# Refining a minibinder against a Clostridium IS110 family transposase

The target is an IS110 family transposase from Clostridium, possibly a single domain of it.

Target sequence: MNNNIVSLNQSKLFIGIDLAKKIHVAKAIDINGIQVGYLSSLKNDREGFKTFKSWVYKIMKETNTESCIIGMEPTGIYWQRIASYIITSMDNCEAVFVNQQKVKLTRL

Starting binder: SDITADQPERIFDEVGLPEDVLAAINDLVNSAMEKGLNAAATFKEFFKRAVRVFTEAKKAGKSKEEIAEMLKNLAKEMKAEQ

This is the structural model for those sequences.
């Protein structure tokens, strides 16, 4: 019997980053599409990345999630620093790059 | 100036990569996306190789300009491997 169950990690947190030159914005969304966090000031420097890390881990604790998917569009030149930070310095977090499609993490 | 294997993320902070190198990295990652490859894994692999290139070039006494050119060529070579 074919089983169409998609093997998903049901304790995942989803984060979208809107990239900018000096200050990024991040939204955290649970598996049901509910916004569970918003970070309006993510500085594009190491101090801002440390704040981002703490913010992500705090939300993961609050929502009882074990892993996190962090999506961004790899356009321009401002994404590479934060992407490298995620890859090297954030346990249980995976960077995902998306196309220029207008697909949002939520219905908005 | 002493980026080591223990601190690979510092290549962006200490080298200050020129815009043409950053553009080559963008091309590499976006090409992977267009071809349906794993773009995040592509970026991870570039970053890993870039630290090795930087470390070896520093040992060999290469200038920052020479290192930047080597990193740009690395991105182009990896794109060609796709």

The structures and binding effects described here may be plausible, but all are computed, not measured.

## N30F

Binder residue N30, on helix 2, hydrogen bonds to the backbone of the target's loop residue P74. With phenylalanine there, predicted binding is weaker. The ring rests against P74 but cannot make the hydrogen bond, which is the likely cost.

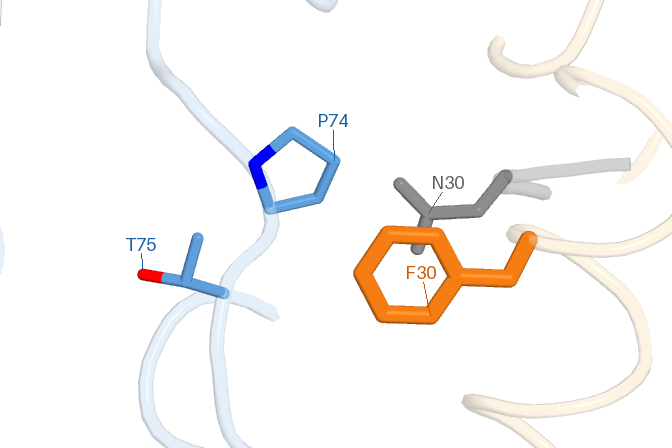
N30F beside target P74 and T75, with the old side chain gray, the new one orange and the target blue. The close-ups each come from a single predicted structure, whose polar contacts are dashed; some don't hold up in repeat predictions, and the text doesn't count them.

## N26F + V29L

On the same helix, N26 hydrogen bonds to the target's W79 and G76 backbone, while V29 sits against P74, W79 and F97. Enlarging both is predicted to be strongly deleterious. No reliable binding pose emerges; crowding is plausible, but neither replacement can be singled out.

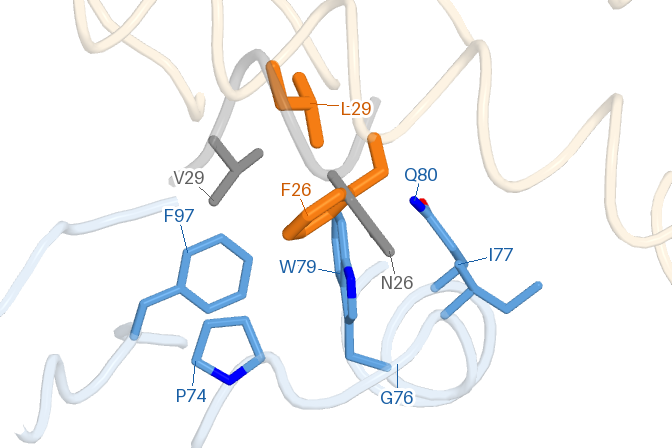
N26F + V29L with target P74, G76, I77, W79, Q80 and F97.

## E9N

E9, on helix 1, only grazes the target's T88. This candidate is predicted to be neutral and is not kept. Asparagine brushes R46, R81, S84, Y85 and T88, apparently trading one loose arrangement for another.

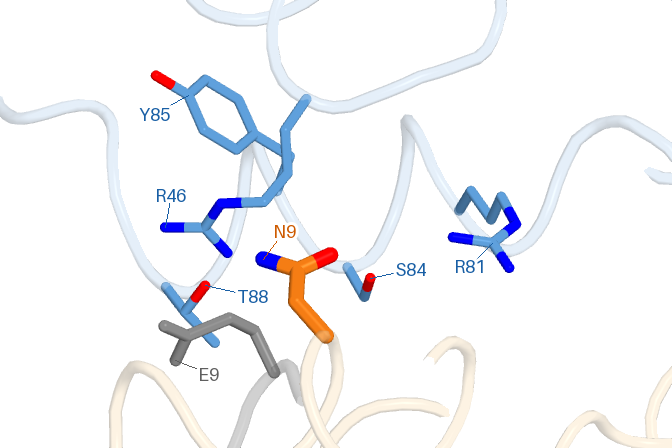
E9N with target R46, R81, S84, Y85 and T88.

## A40K

A40, on helix 3, lightly touches the target's strand residues A95 and F97. Lysine is expected to hurt. It reaches target I87 and forms a salt bridge with E94, so the contacts alone do not explain the loss.

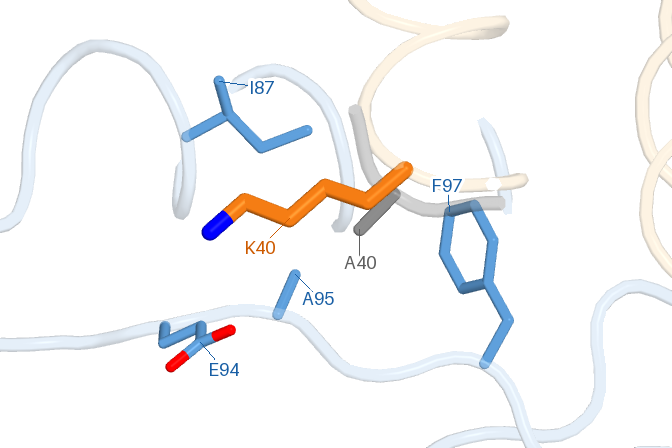
A40K with target I87, E94, A95 and F97.

## N26S

Here N26 changes alone. Besides its hydrogen bonds to target G76 and W79, it leans on the W79 side chain. Serine comes out ahead in the prediction, and this candidate becomes the current lead.

S26 keeps both hydrogen bonds and adds one to target Q80, while binder E9 gains a salt bridge with R46. A smaller polar residue may fit more comfortably where the target's loop meets its helix.

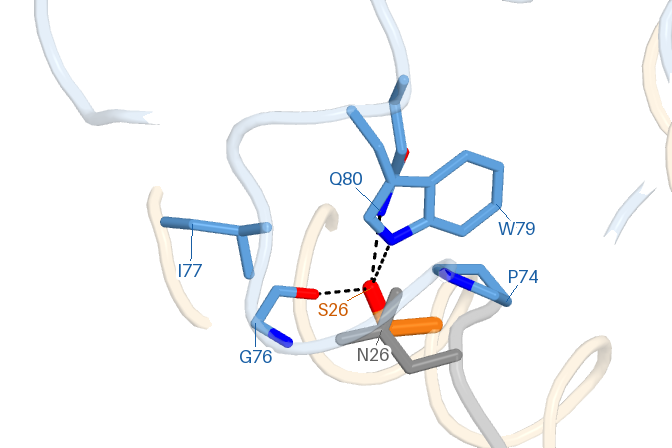
N26S with target P74, G76, I77, W79 and Q80.

## F12Q

The ring of F12, on helix 1, lies against the target's Q80 and R81. Glutamine falls behind the current lead in the prediction. It only skims those residues and S84, and binder E9 loses its salt bridge with R46. Even polar target side chains have carbon-rich stems, which a ring probably covers better.

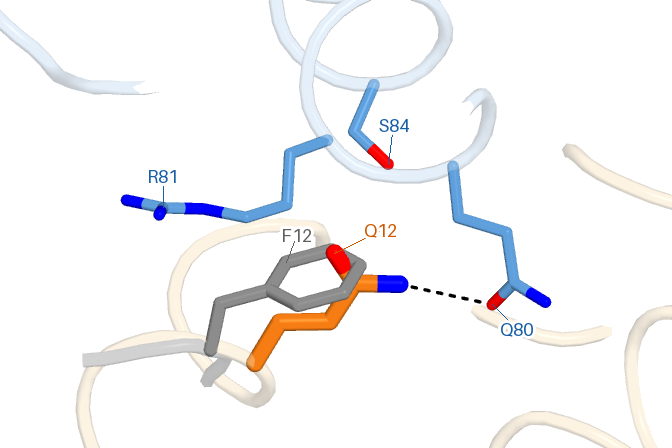
F12Q with target Q80, R81 and S84.

## E9P + S26D

In the current lead, E9 pairs with target R46 and hydrogen bonds to T88, while S26 bonds to G76, W79 and Q80. Predicted binding is much weaker with these replacements.

P9 touches Y85 and gives up the polar links. D26 contacts I77 but retains a hydrogen bond only to W79. Proline could disturb the helix, and aspartate could be costly to bury; either may be responsible.

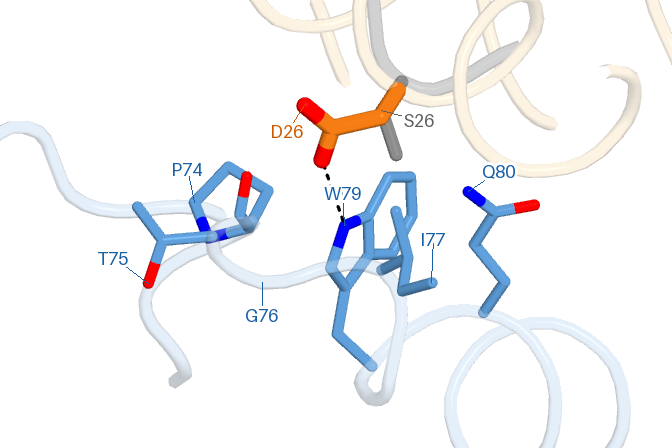
S26D with target P74, T75, G76, I77, W79 and Q80.

## F12Y + F43L

F12 covers the target's Q80 and R81, and F43, on helix 3, spans W79, Q80, A83, S84, I87 and F97. The pair is predicted to be deleterious.

Y12 holds its contacts and adds a hydrogen bond to Q80, but L43 reaches only I87 and F97. Binder S26 also loses its bonds to G76 and W79. Thinner coverage of the target helix is a plausible cause, though tyrosine's share is unknown.

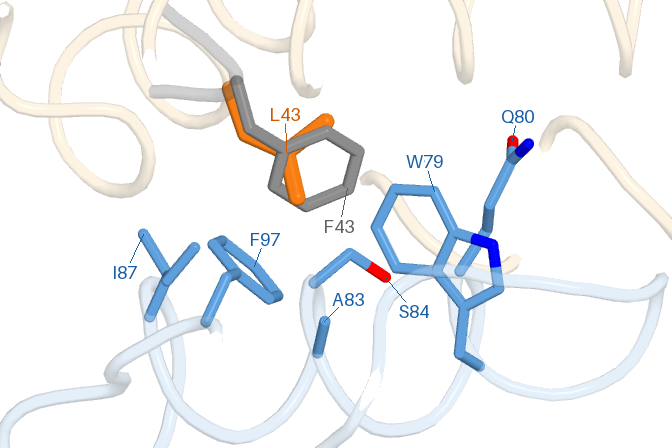
F43L with target W79, Q80, A83, S84, I87 and F97.

## Q7E + F43M

Q7, on helix 1, has no lasting contact with the target, whereas F43 lies across the patch from W79 to I87 and touches F97. Predicted binding is stronger, making this the current lead, with N26S retained.

E7 also stays clear of the target. M43 lets go of F97 but keeps the helical contacts, perhaps because its flexible chain adapts to the surface. Near the binder's N-terminus, I3 now meets target T88, and D6 replaces E9 in the salt bridge with R46. Binder S26 loses its bond to G76. This candidate alone cannot divide the credit between the replacements.

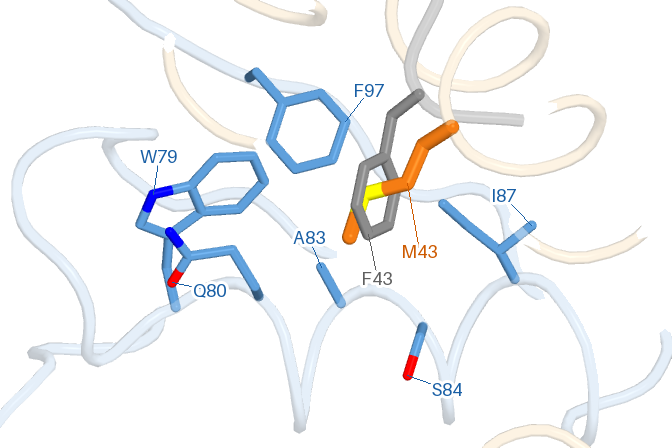
F43M with target W79, Q80, A83, S84, I87 and F97.

## M43F

M43 contacts the target's W79, Q80, A83, S84 and I87; this candidate restores phenylalanine while leaving E7 in place. It comes out behind in the prediction.

The ring regains F97, but binder I3 and P8 leave T88, and D6 loses its salt bridge with R46. Methionine itself therefore appears to help, possibly by letting the binder's N-terminal end settle against the target.

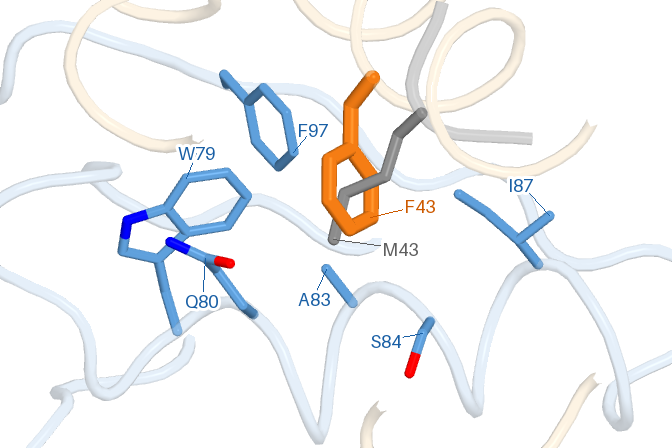
M43F with target W79, Q80, A83, S84, I87 and F97.

## N30Q + M43F

N30 bonds to the target's P74 backbone, and M43 covers the helical patch around A83. Replacing both is expected to hurt. Q30 preserves the hydrogen bond, while F43 again reaches F97 as binder I3 and D6 lose their hold on T88 and R46. The return to phenylalanine could account for the result.

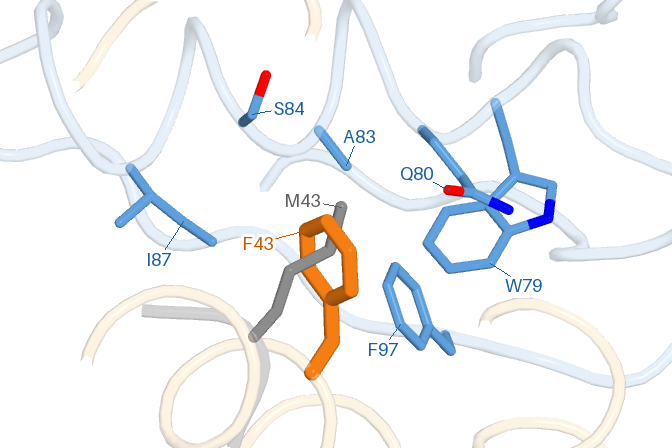
M43F, from the N30Q + M43F candidate, with target W79, Q80, A83, S84, I87 and F97.

## I3P + M43F

I3, in the binder's opening loop, rests on target T88, near the helical patch that M43 occupies. This candidate trails far behind in the prediction. P3 finds no stable contact, F43 touches F97, and the salt bridge from binder D6 to R46 disappears. The drop exceeds that of M43F alone, suggesting that proline adds a cost, perhaps by restricting the loop.

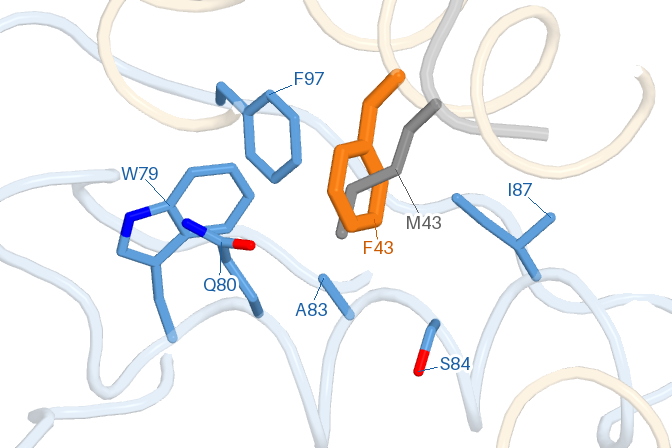
M43F, from the I3P + M43F candidate, with target W79, Q80, A83, S84, I87 and F97.

## K44G

K44, on helix 3, lies alongside the target's I87. Removing its side chain leaves predicted binding essentially unchanged, and the current lead stays. Glycine scarcely reaches I87, so the lysine contact seems to contribute little.

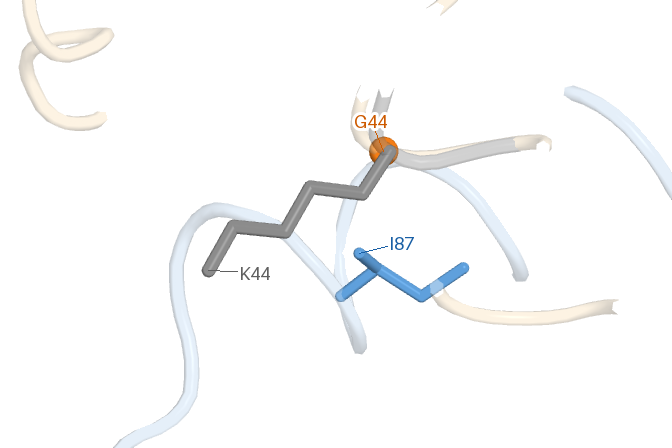
K44G beside target I87.

## I25V

I25, on helix 2, presses against the target's Q80. The prediction puts valine behind. It still touches Q80, but being a carbon shorter, it may fill the space less snugly.

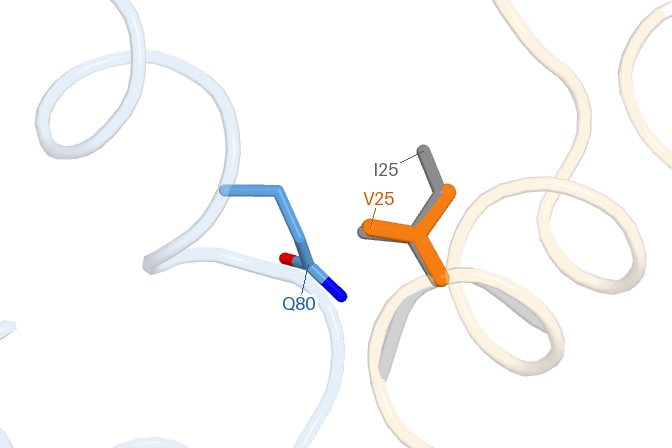
I25V beside target Q80.

## M33D + A39W

M33, on helix 2, contacts the target's P74 and F97, and A39, on helix 3, also meets F97. Together, the replacements are expected to hurt badly.

D33 keeps only F97, while W39 spreads over I87, A95, V96 and F97. Binder S26 loses its packing against W79. A charge on a nonpolar patch and a bulky ring in alanine's place are both suspects.

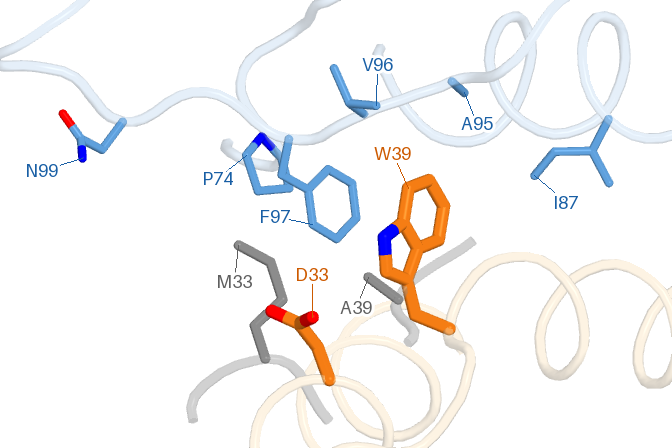
M33D + A39W with target P74, I87, A95, V96, F97 and N99.

## P8V + N30Q

P8, on helix 1, sits against target T88, and N30 bonds to the P74 backbone. The combination is predicted to be neutral and is not carried forward.

V8 only brushes S84 and T88, while binder A5 picks up Y85. Q30 maintains the hydrogen bond, suggesting that a longer amide can do the same job, although the two replacements could be offsetting each other.

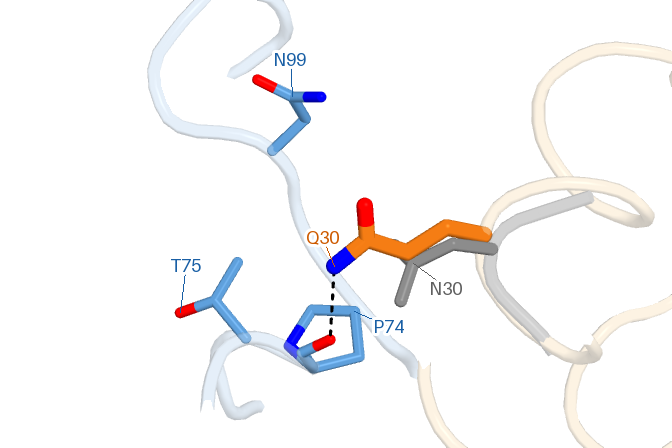
N30Q with target P74, T75 and N99.

## D13L

D13, on helix 1, forms salt bridges with the target's R46 and R81. Predicted binding is far weaker with leucine, and the model cannot place the binder with confidence. Leucine offers the arginines no opposite charge, so an important anchor has probably been removed.

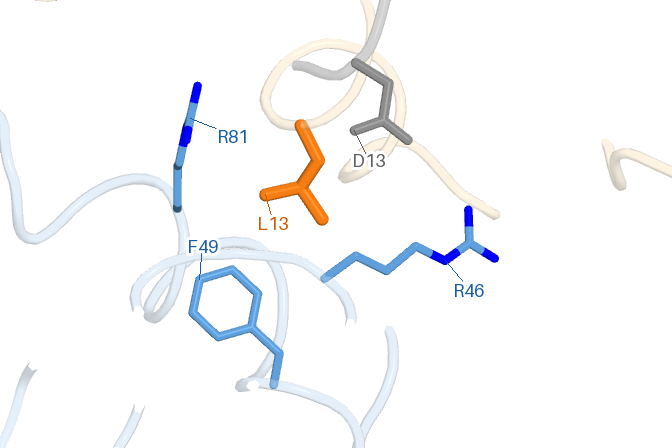
D13L with target R46, F49 and R81.

## L22F

L22, on helix 2, nestles against target I77 and Q80, with a backbone hydrogen bond to Q80. Phenylalanine is predicted to be highly deleterious.

F22 keeps those contacts, but its neighbors suffer: binder E19 leaves I77, S26 loses its packing against W79, and N30 no longer bonds to P74. The larger ring may nudge helix 2 out of position.

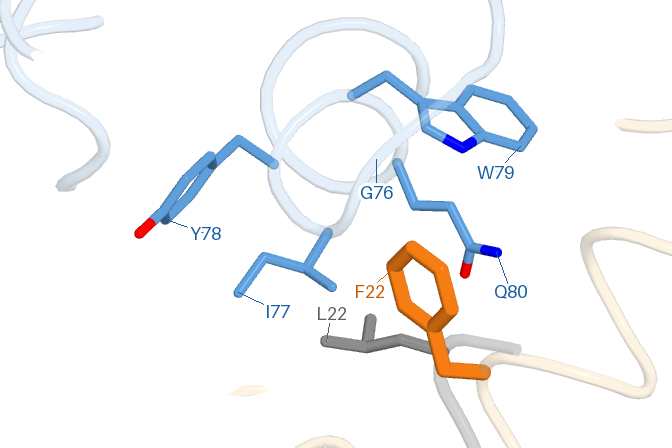
L22F with target G76, I77, Y78, W79 and Q80.

## N30M

This replacement changes only N30, the hydrogen bond partner of the target's P74 backbone. Methionine comes out behind in the prediction. Like phenylalanine, it touches P74 without the bond, reinforcing the inference that this position needs a polar donor.

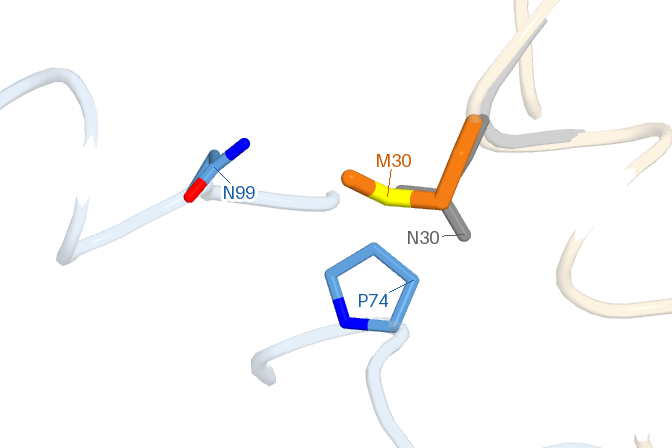
N30M beside target P74 and N99.

## What this target wants from a binder

The best design overall carries Q7E + N26S + F43M. It comes out far ahead of the start in the prediction, with a confidently modelled interface.

Final binder: SDITADEPERIFDEVGLPEDVLAAISDLVNSAMEKGLNAAATMKEFFKRAVRVFTEAKKAGKSKEEIAEMLKNLAKEMKAEQ

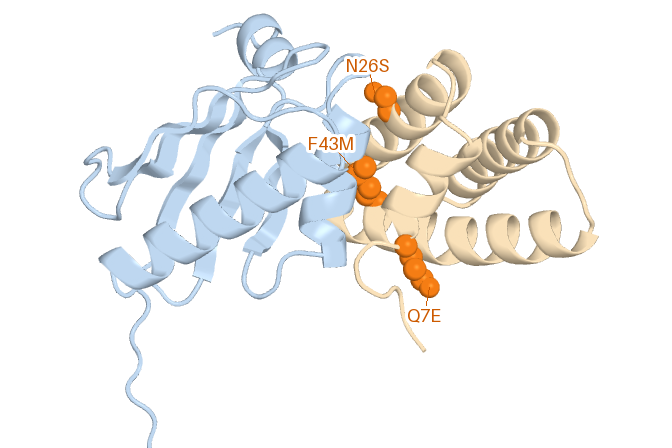
The final complex, with the target pale blue, the binder pale orange and side chains that differ from the start as orange spheres.

On helix 1, the predictions favor an acidic residue at binder position 13, facing the target's R46 and R81, and phenylalanine over glutamine at 12. In the final model, binder D6 and E9 also pair with these arginines, and I3 rests on T88.

Along helix 2, they favor leucine at 22 and isoleucine at 25 against target Q80, a small serine at 26 beside W79, and an amide at 30 for the P74 backbone. On helix 3, methionine at 43 is preferred to phenylalanine across the target helix from W79 to I87, while the side chain at 44 appears dispensable.

The predictions argue against nonpolar residues at 13 or 30, a ring at 22, a shorter chain at 25, lysine at 40 and probably proline at 3. With evidence only from paired replacements, they also discourage added bulk at 26, 29 and 39, aspartate at 26 or 33, and proline at 9. Overall, they favor a close fit that preserves the polar anchors over larger side chains that simply touch more of the target.